The target was the hydrogenase assembly protein HypC from Candidatus Komeilibacteria.

Target sequence: MCFTIPRKIVSVHGTVAVLEDGTEADIEGIPGCRPDDYLFVTSGIAIERIDKDDGDASRRLIKKTYVEISNRN

Starting antibody Fv, numbered sequentially along each chain: VH: EVQLVESGGGLVQPGGSLRLSCAASGFDLNEYAMHWVRQAPGKGLEWVASIVAVLGKTSYADSVKGRFTISADTSKNTAYLQMNSLRAEDTAVYYCARGLDTDDDPFGEYSPFDYWGQGTLVTVSS VL: DIQMTQSPSSLSASVGDRVTITCRASQSVYNYLAWYQQKPGKAPKLLIYSADTLQSGVPSRFSGSRSGTDFTLTISSLQPEDFATYYCQQTFGGPLTFGQGTKVEIK

Predicted complex (target, then binder):
């Protein structure tokens, strides 16, 4: 099972967001992007933004789910 | 108590292979990023490879790409570094290290290393 | 790759001195910067992460700061047990690169 992991914005420059992994995402279609928000990104294009608290919680839940699946034996 | 113990170092000829092990205790290896860092005699620290086992994500320094493979066996709570096509410049003490888990980086992908093993020496010499 | 340049490469200081070590990144690494202490024959020990956050169990005489791409580790009052080599490390992008190290010698 593979979940898309939201990536944290570290800076915003016009229609480009720099992410925590050093990559960039095109945010032209996504209003309100700010540092510490999270983005779901596909092929360098942002498809959804979630705020910091929801993003932190989502990443913790995704990790918990992956670990639970991995430990089933 | 968190503990990391490396093993598998030794003397090997150029072109040879060696497999290092990093046995972890006091935590679930599936919950942390794991790293290999090496230090040539009298030199500084060089990152070698990382794995986030639960994501199946690996990364490598350019100097070892294609020759080294990091892996993990979560049922044994052990990470491995398979080293092939060894060269004299690979001579170093090899440390394994655990990535720090933080609220905004729970996978530890962009976090530094909070626990280290004591290292295992690899010597590549004819 | 992001290069981390440490200065000085070595220094000598007396017990009680204020010591500063600098690390410069070749590009912005934001706050993804850590400091480690390594004593001879031992593995490195994490001191500071996120540029300025003290790791649990590390004495408060250690502190970190950032100004743009310049990072500083400060030991406010050097102790005999602080004889060691110090490394910075960036964890922002690409290979996780270390500085070349700074050796601190106690007079």
């Amino acid at each position: 099972m593979c979940f898309t992991i939201p990536r944290k914005i570290v800076s915003v420059h016009g229609t480009v967001a720099v992410l925590e992994d050093g990559t960039e995402a095109d945010i032209e279609g996504i209003p309100g992007c700010r540092p510490d928000d999270y983005l779901f990104v596909t092929s360098g294009i942002a498809i959804e933004r979630i705020d910091k608290d929801d993003g932190d919680a989502s990443r913790r839940l995704i990790k918990k789910t992956y670990v639970e699946i991995s430990n089933r034996n | 108590e968190v503990q990391l113990v490396e093993s598998g170092g030794g003397l090997v000829q150029p072109g040879g292979s060696l497999r290092l092990s990093c046995a972890a205790s006091g935590f679930d290896l599936n919950e942390y990023a794991m790293h290999w860092v090496r230090q040539a005699p009298g030199k500084g620290l060089e990152w070698v490879a990382s794995i986030v086992a639960v994501l199946g994500k690996t990364s490598y320094a350019d100097s070892v790409k294609g020759r080294f493979t990091i892996s993990a066996d979560t049922s044994k709570n052990t990470a491995y570094l398979q080293m092939n096509s060894l060269r004299a410049e690979d001579t170093a003490v090899y440390y394994c290290a655990r990535g720090l888990d933080t609220d905004d980086d729970p996978f530890g992908e962009y976090s530094p290393f909070d626990y280290w093993g004591q290292g295992t020496l690899v010597t590549v010499s004819s | 790759d992001i290069q981390m340049t440490q200065s000085p490469s070595s220094l000598s200081a007396s017990v009680g001195d204020r010591v500063t070590i600098t690390c410069r990144a070749s590009q912005s690494v934001y706050n993804y910067l850590a400091w480690y202490q390594q004593k001879p024959g031992k593995a490195p020990k994490l001191l500071i992460y996120s540029a300025d956050t003290l790791q649990s169990g590390v004495p408060s005489r250690f502190s970190g700061s950032r100004s743009g791409t310049d990072f500083t580790l400060t030991i406010s009052s050097l102790q005999p047990e602080d004889f060691a080599t110090y490394y910075c490390q960036q964890t922002f992008g690409g290979p996780l690169t270390f500085g070349q190290g700074t050796k601190v010698e106690i007079k």

All structures and binding outcomes were predicted by computer, and none was measured.

## Trial 1: heavy N30L

Heavy Asn30, in CDR-H1, hydrogen-bonded to target Ser70 and Asn71. The predicted consequence of N30L was essentially preserved binding, and the starting design remained the running best. Leucine packed against target Val67 and Ser70, a nonpolar contact that may have offset the lost hydrogen bonds.

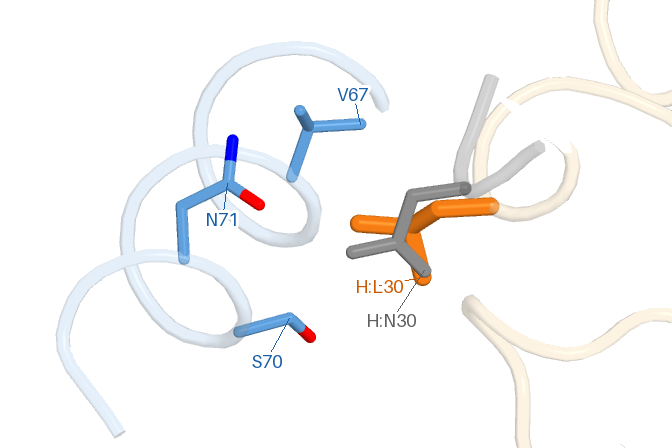
Heavy N30L beside target Val67, Ser70 and Asn71, with the old side chain in gray, the new in orange and the target in blue. Throughout, dashed lines are the polar contacts of just the one model drawn; the text goes by what most predictions agree on, which may be fewer bonds.

## Trial 2: heavy E109Q

Heavy Glu109, in CDR-H3, formed a salt bridge with target Arg7. Introducing E109Q left the predicted affinity about the same, and it was not adopted. Glutamine made no lasting contact, while heavy Glu31 gained packing against target Lys63. The salt bridge thus seemed dispensable.

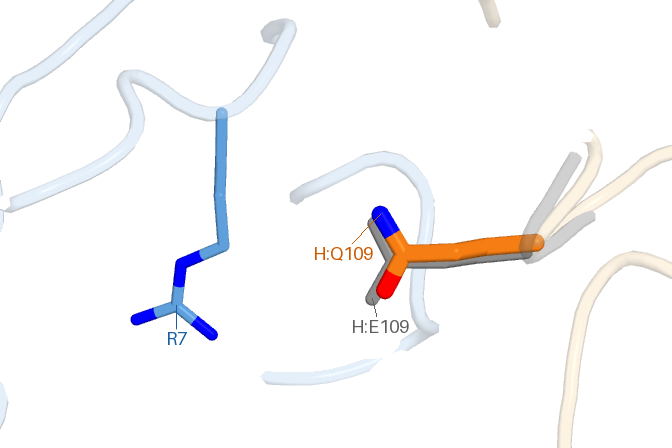
Heavy E109Q with target Arg7.

## Trial 3: light Y30R + Y32P

Both of these CDR-L1 tyrosines rested on target Val10, and light Tyr30 also packed against and hydrogen-bonded to target Ser11. With Y30R + Y32P in place, the binder was predicted to underperform the running best. The complex could not be modelled reliably. Stripping aromatic cover from the valine or constraining the loop with proline could each have been responsible.

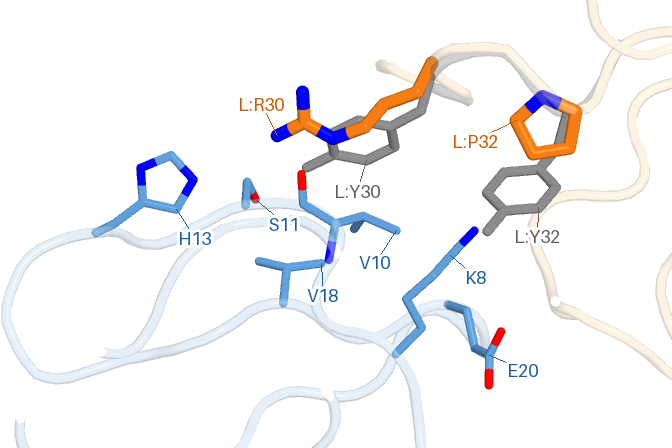
Light Y30R + Y32P, overlaid on the earlier pose, near target Val10, Ser11 and Val18.

## Trial 4: heavy N30D

Heavy Asn30, the partner of target Ser70 and Asn71, was next changed to aspartate. The computed consequence was greatly weakened binding, with no dependable placement of the antibody. Since leucine had been tolerated, lost hydrogen bonding was an unlikely explanation. More plausibly, a negative charge was poorly accommodated against this uncharged patch of helix.

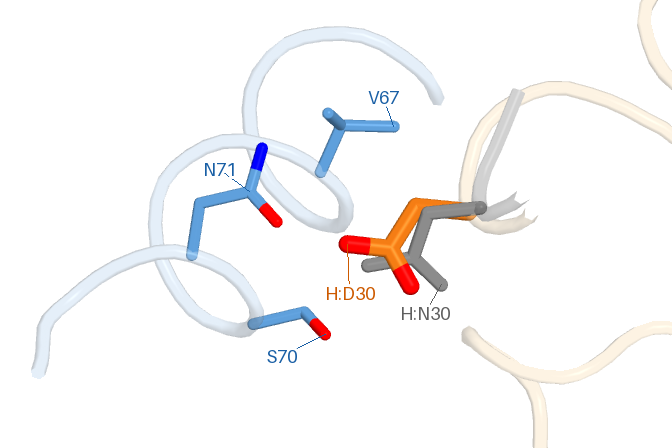
Heavy N30D, overlaid on the earlier pose, near target Val67, Ser70 and Asn71.

## Trial 5: heavy P106D + F107Q

In CDR-H3, heavy Pro106 lay against target Arg59 and Arg60 and shared a backbone hydrogen bond with Lys63, while heavy Phe107 packed on target Ile62 and Lys63. Introducing P106D + F107Q sharply decreased the predicted affinity and left the binding mode uncertain. Two polar side chains probably could not replace rings that fitted the helix's nonpolar surfaces, although their separate effects were unresolved.

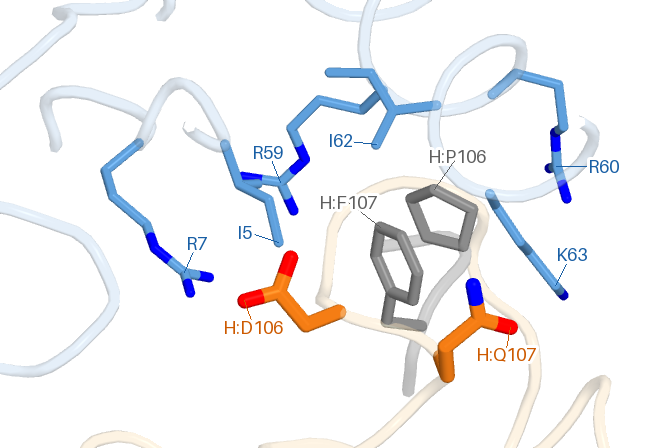
Heavy P106D + F107Q, overlaid on the earlier pose, near target Arg59, Arg60, Ile62 and Lys63.

## Trial 6: light L96Y

Light Leu96, in CDR-L3, had no persistent contact with the target. With L96Y in place, the binder was predicted to outbind the starting design, and it became the running best. Tyrosine also stayed clear of the target, but heavy Asp104 gained a backbone hydrogen bond with target Tyr38. Position 96 typically lies where the heavy and light chains meet, so the larger ring may have helped position CDR-H3.

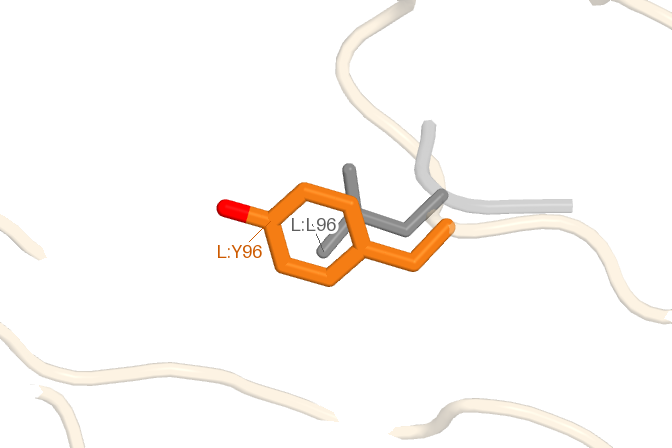
Light L96Y, with no target residue close enough to be drawn.

## Trial 7: heavy V52I + light N31D

Neither heavy Val52, in CDR-H2, nor light Asn31, in CDR-L1, engaged the target consistently. The modelled consequence of V52I + N31D was strengthened binding, and both were carried forward. The new residues likewise made no stable contact, though light Tyr30 now reached target Val18. A small adjustment of the loops was plausible, but neither substitution could be credited alone.

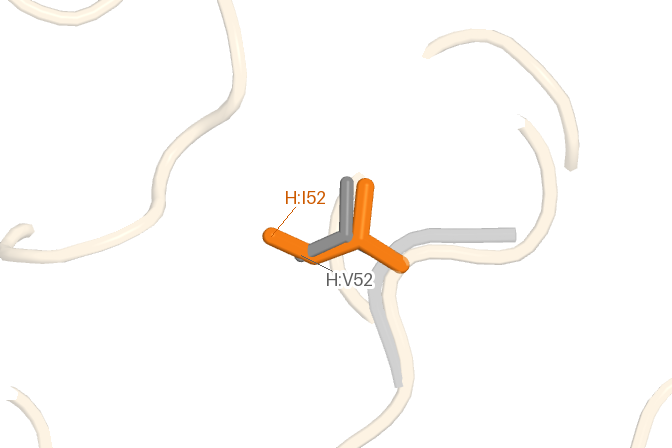
Heavy V52I, with no target residue within drawing range.

## Trial 8: heavy D104E + light Y32D

Heavy Asp104 formed a salt bridge with target Lys8 and backbone hydrogen bonds with Tyr38 and Arg59. Light Tyr32 packed on target Val10 and, in the running best, hydrogen-bonded to Lys8. Introducing D104E + Y32D greatly decreased the predicted affinity. The longer glutamate paired with target Lys52 instead and kept only the Arg59 hydrogen bond. Light Asp32 lost contact, and light Phe92 came off Val10. Both the abandoned lysine and the uncovered valine may have contributed.

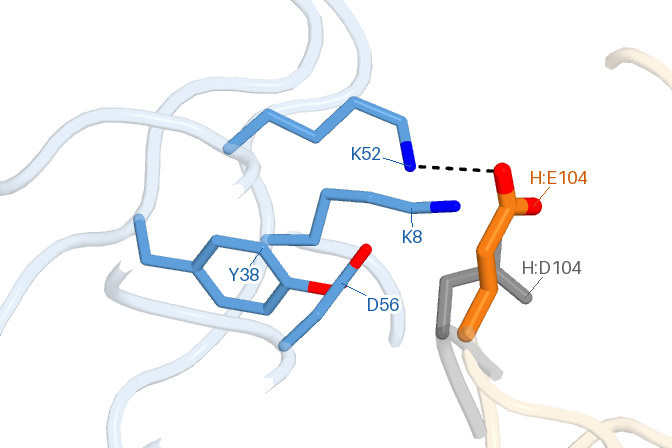
Heavy D104E with target Lys8, Tyr38, Lys52 and Asp56.

## Trial 9: heavy E31D + L55F

Heavy Glu31, in CDR-H1, packed on target Val67 and shared a backbone hydrogen bond with Lys63; heavy Leu55, in CDR-H2, contacted target Ile5 and Tyr66. With E31D + L55F in place, the binder was expected to fall far short of the running best. Aspartate kept the hydrogen bond but packed on Lys63 instead of Val67, and phenylalanine retained only Tyr66. Light Tyr32 also lost its bond to target Lys8. Either change of shape may have spoiled the hydrophobic fit.

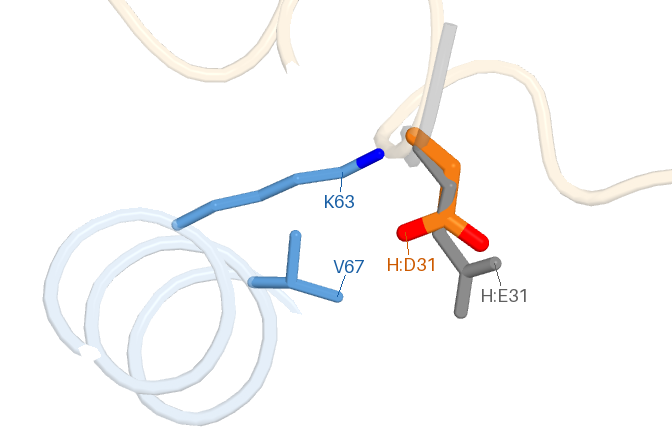
Heavy E31D with target Lys63 and Val67.

## Trial 10: heavy F107H + light Y30L

Heavy Phe107 by now packed against target Ile5, Ile62 and Lys63. Light Tyr30 covered target Val10, Ser11 and Val18 and hydrogen-bonded to the serine. The predicted consequence of F107H + Y30L was much weaker binding, and no trustworthy pose emerged. Histidine is more polar than phenylalanine, and leucine lacks tyrosine's ring and hydroxyl, so two separate patches may have suffered at once.

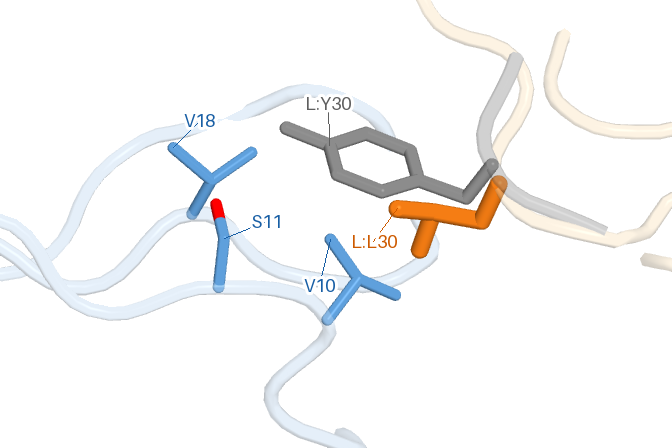
Light Y30L, overlaid on the earlier pose, near target Val10, Ser11 and Val18.

## Trial 11: heavy F113L

Heavy Phe113, at the base of CDR-H3, made no sustained contact with the target. Introducing F113L decreased the computed affinity. Leucine made none either, and light Tyr30 lost its packing on target Val18. This phenylalanine commonly packs between the variable domains, so a smaller residue may have loosened the support beneath the loops.

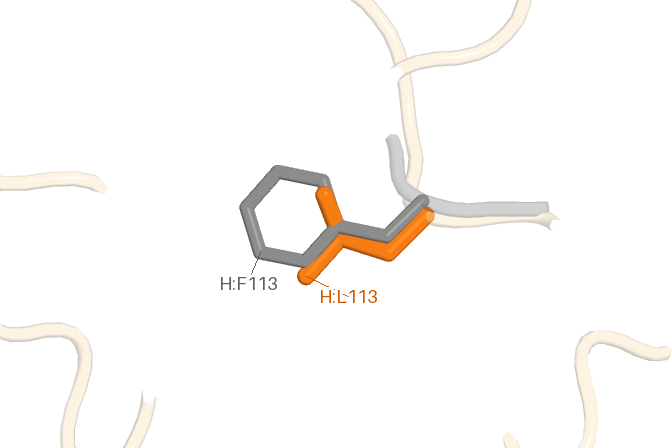
Heavy F113L, with no target residue near enough to appear.

## Trial 12: light P95T

Light Pro95, in CDR-L3, had no regular partner on the target. With P95T in place, the binder was predicted to outbind the running best, which it replaced. Threonine acquired no partner, and light Tyr32 lost its hydrogen bond to target Lys8. The contacts did not explain the gain, though removing proline may have let the loop settle differently.

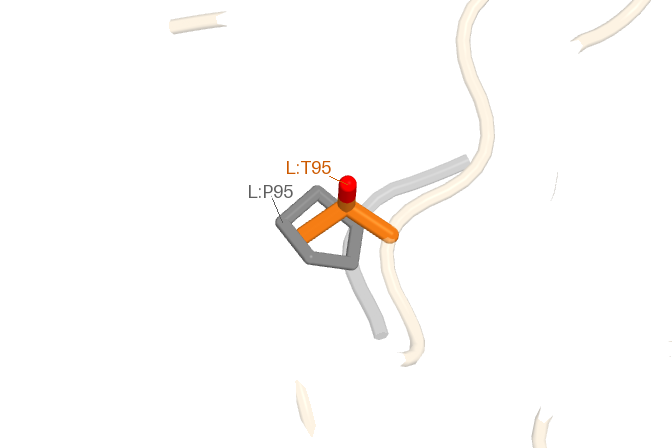
Light P95T, with no target residue close enough to be shown.

## Trial 13: light Y32F

Light Tyr32 now contributed only its packing on target Val10. The modelled consequence of Y32F was roughly preserved binding, and tyrosine was retained. Phenylalanine packed on target Val10 and Glu20. Together with the weaker proline and aspartate variants, both confounded by a second substitution, this suggested that the ring mattered more than the hydroxyl.

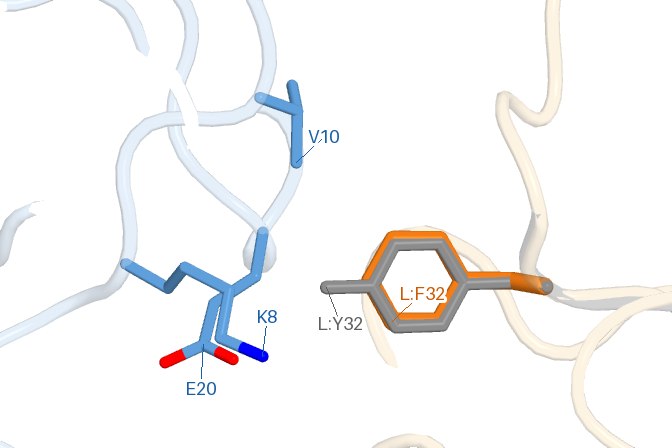
Light Y32F with target Lys8, Val10 and Glu20.

## Trial 14: heavy E31V

Heavy Glu31 still lay against target Val67, with a backbone hydrogen bond to Lys63. Introducing E31V decreased the predicted affinity. Valine kept both contacts and added packing on Lys63, but heavy Asn30 lost target Asn71, heavy Asp103 lost its salt bridge to target Arg60, and heavy Phe107 left target Ile5. As with aspartate, a shorter side chain pressed on Lys63, perhaps shifting the fit along the helix.

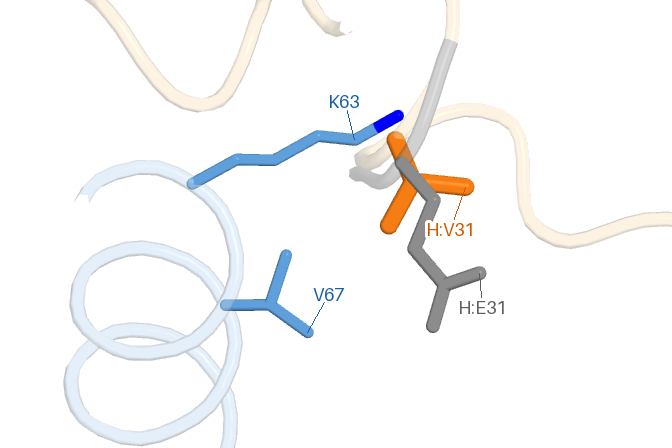
Heavy E31V with target Lys63 and Val67.

## Trial 15: heavy F107Q

Heavy Phe107, seated against target Ile5, Ile62 and Lys63, was this time substituted alone. With F107Q in place, the binder was expected to underperform the running best. Glutamine exchanged that packing for a hydrogen bond to the backbone of target Arg59. Heavy Asn30, Leu55 and Asp103 also lost their respective links to target Ser70, Tyr66 and Arg60. The ring appeared to be a hydrophobic anchor, consistent with both earlier variants that made this position more polar.

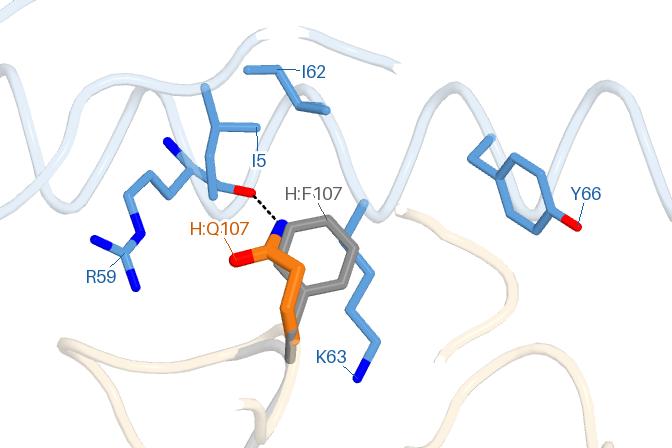
Heavy F107Q with target Ile5, Arg59, Ile62, Lys63 and Tyr66.

## Trial 16: heavy D28Y + D101S

Heavy Asp28, in CDR-H1, only grazed target Val67 and Asn71, whereas heavy Asp101, in CDR-H3, formed salt bridges with target Arg60 and Lys63. The computed consequence of D28Y + D101S was largely unchanged binding, and the pair was not kept. Tyrosine found no stable partner, and serine merely brushed Lys63. Heavy Asp103 traded its Arg60 salt bridge for a backbone hydrogen bond, while heavy Thr102 lost its own bond to that arginine. These ion pairs may have been worth little, unless the tyrosine masked their loss.

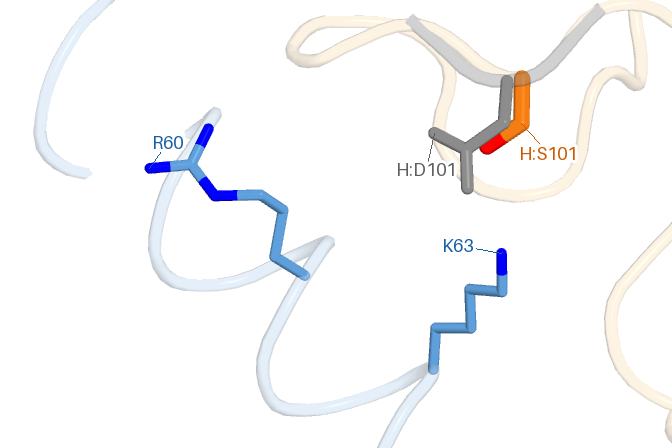
Heavy D101S with target Arg60 and Lys63.

## Trial 17: heavy E109P

Heavy Glu109 remained paired with target Arg7. Introducing E109P lowered the predicted affinity. Proline made no lasting contact, heavy Asp105 came close to the like-charged target Glu20, and heavy Val54, Leu55 and Asp103 lost target Val67, Ile5 and Arg60, respectively. New contacts from heavy Asp28 to target Asn71 and heavy Pro106 to target Lys63 evidently did not compensate. Because glutamine had been tolerated, distortion of the CDR-H3 backbone was a likelier cause than the missing salt bridge.

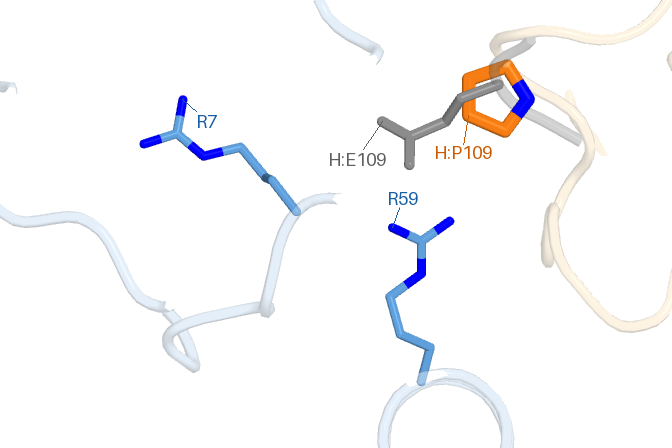
Heavy E109P with target Arg7 and Arg59.

## Trial 18: light G93D

Light Gly93, in CDR-L3, formed a backbone-to-backbone hydrogen bond with target Glu20. With G93D in place, the binder was predicted to underperform the running best. Aspartate kept the bond and packed against target Asp21. This probably placed an unfavorable negative charge beside two acidic residues, and it also sacrificed glycine's flexibility.

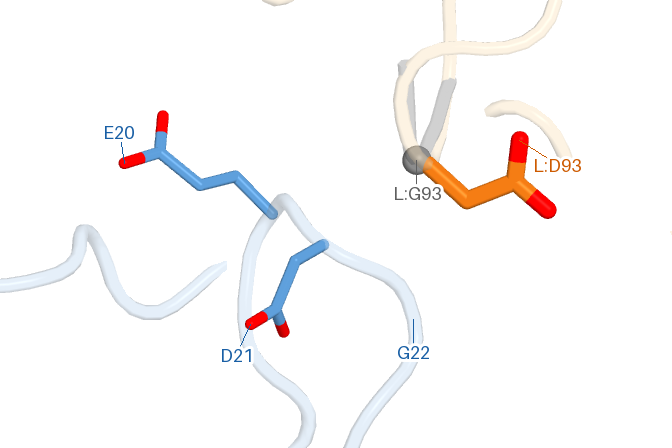
Light G93D with target Glu20, Asp21 and Gly22.

## The resulting design

The best design overall came from trial 12 and carried heavy V52I with light N31D + P95T + L96Y. It had a confidently modelled interface and was predicted to bind far better than the starting antibody.

Its sequence was: VH: EVQLVESGGGLVQPGGSLRLSCAASGFDLNEYAMHWVRQAPGKGLEWVASIIAVLGKTSYADSVKGRFTISADTSKNTAYLQMNSLRAEDTAVYYCARGLDTDDDPFGEYSPFDYWGQGTLVTVSS VL: DIQMTQSPSSLSASVGDRVTITCRASQSVYDYLAWYQQKPGKAPKLLIYSADTLQSGVPSRFSGSRSGTDFTLTISSLQPEDFATYYCQQTFGGTYTFGQGTKVEIK

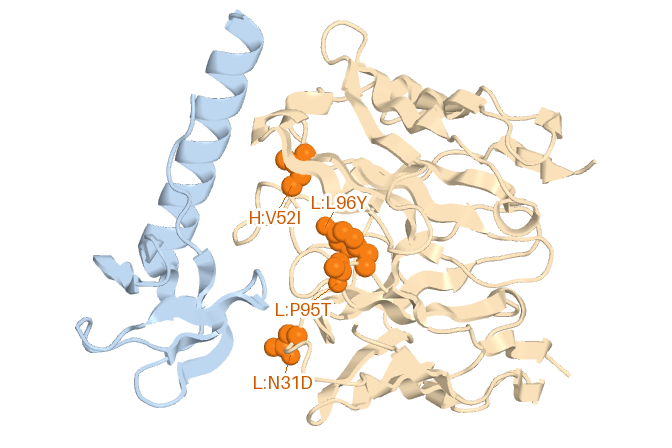
The whole final complex, with the target in pale blue, the binder in pale orange and the side chains that differ from the start as orange spheres.

On the heavy chain, the predictions favored a hydrophobic ring at 107 against target Ile5, Ile62 and Lys63, and glutamate at 31 beside target Val67. Heavy 30 accepted asparagine or leucine, and heavy 109 glutamate or glutamine. Evidence from paired substitutions alone also supported keeping heavy Leu55 on target Ile5 and Tyr66, heavy Pro106 against the helix, and heavy Asp104 at target Lys8. The salt bridges of heavy Asp101 and Glu109 seemed less important than this close fit.

On the light chain, the predictions favored aromatic residues at 30 and 32 over target Val10, again largely on paired evidence, and glycine at 93 beside target Glu20. Every predicted gain came from loop residues without steady target contact, which may have helped by supporting the existing interface. The changes to avoid were negative charge at heavy 30 or light 93, a polar residue at heavy 107, a shorter side chain at heavy 31, proline at heavy 109, and a smaller residue in place of heavy Phe113.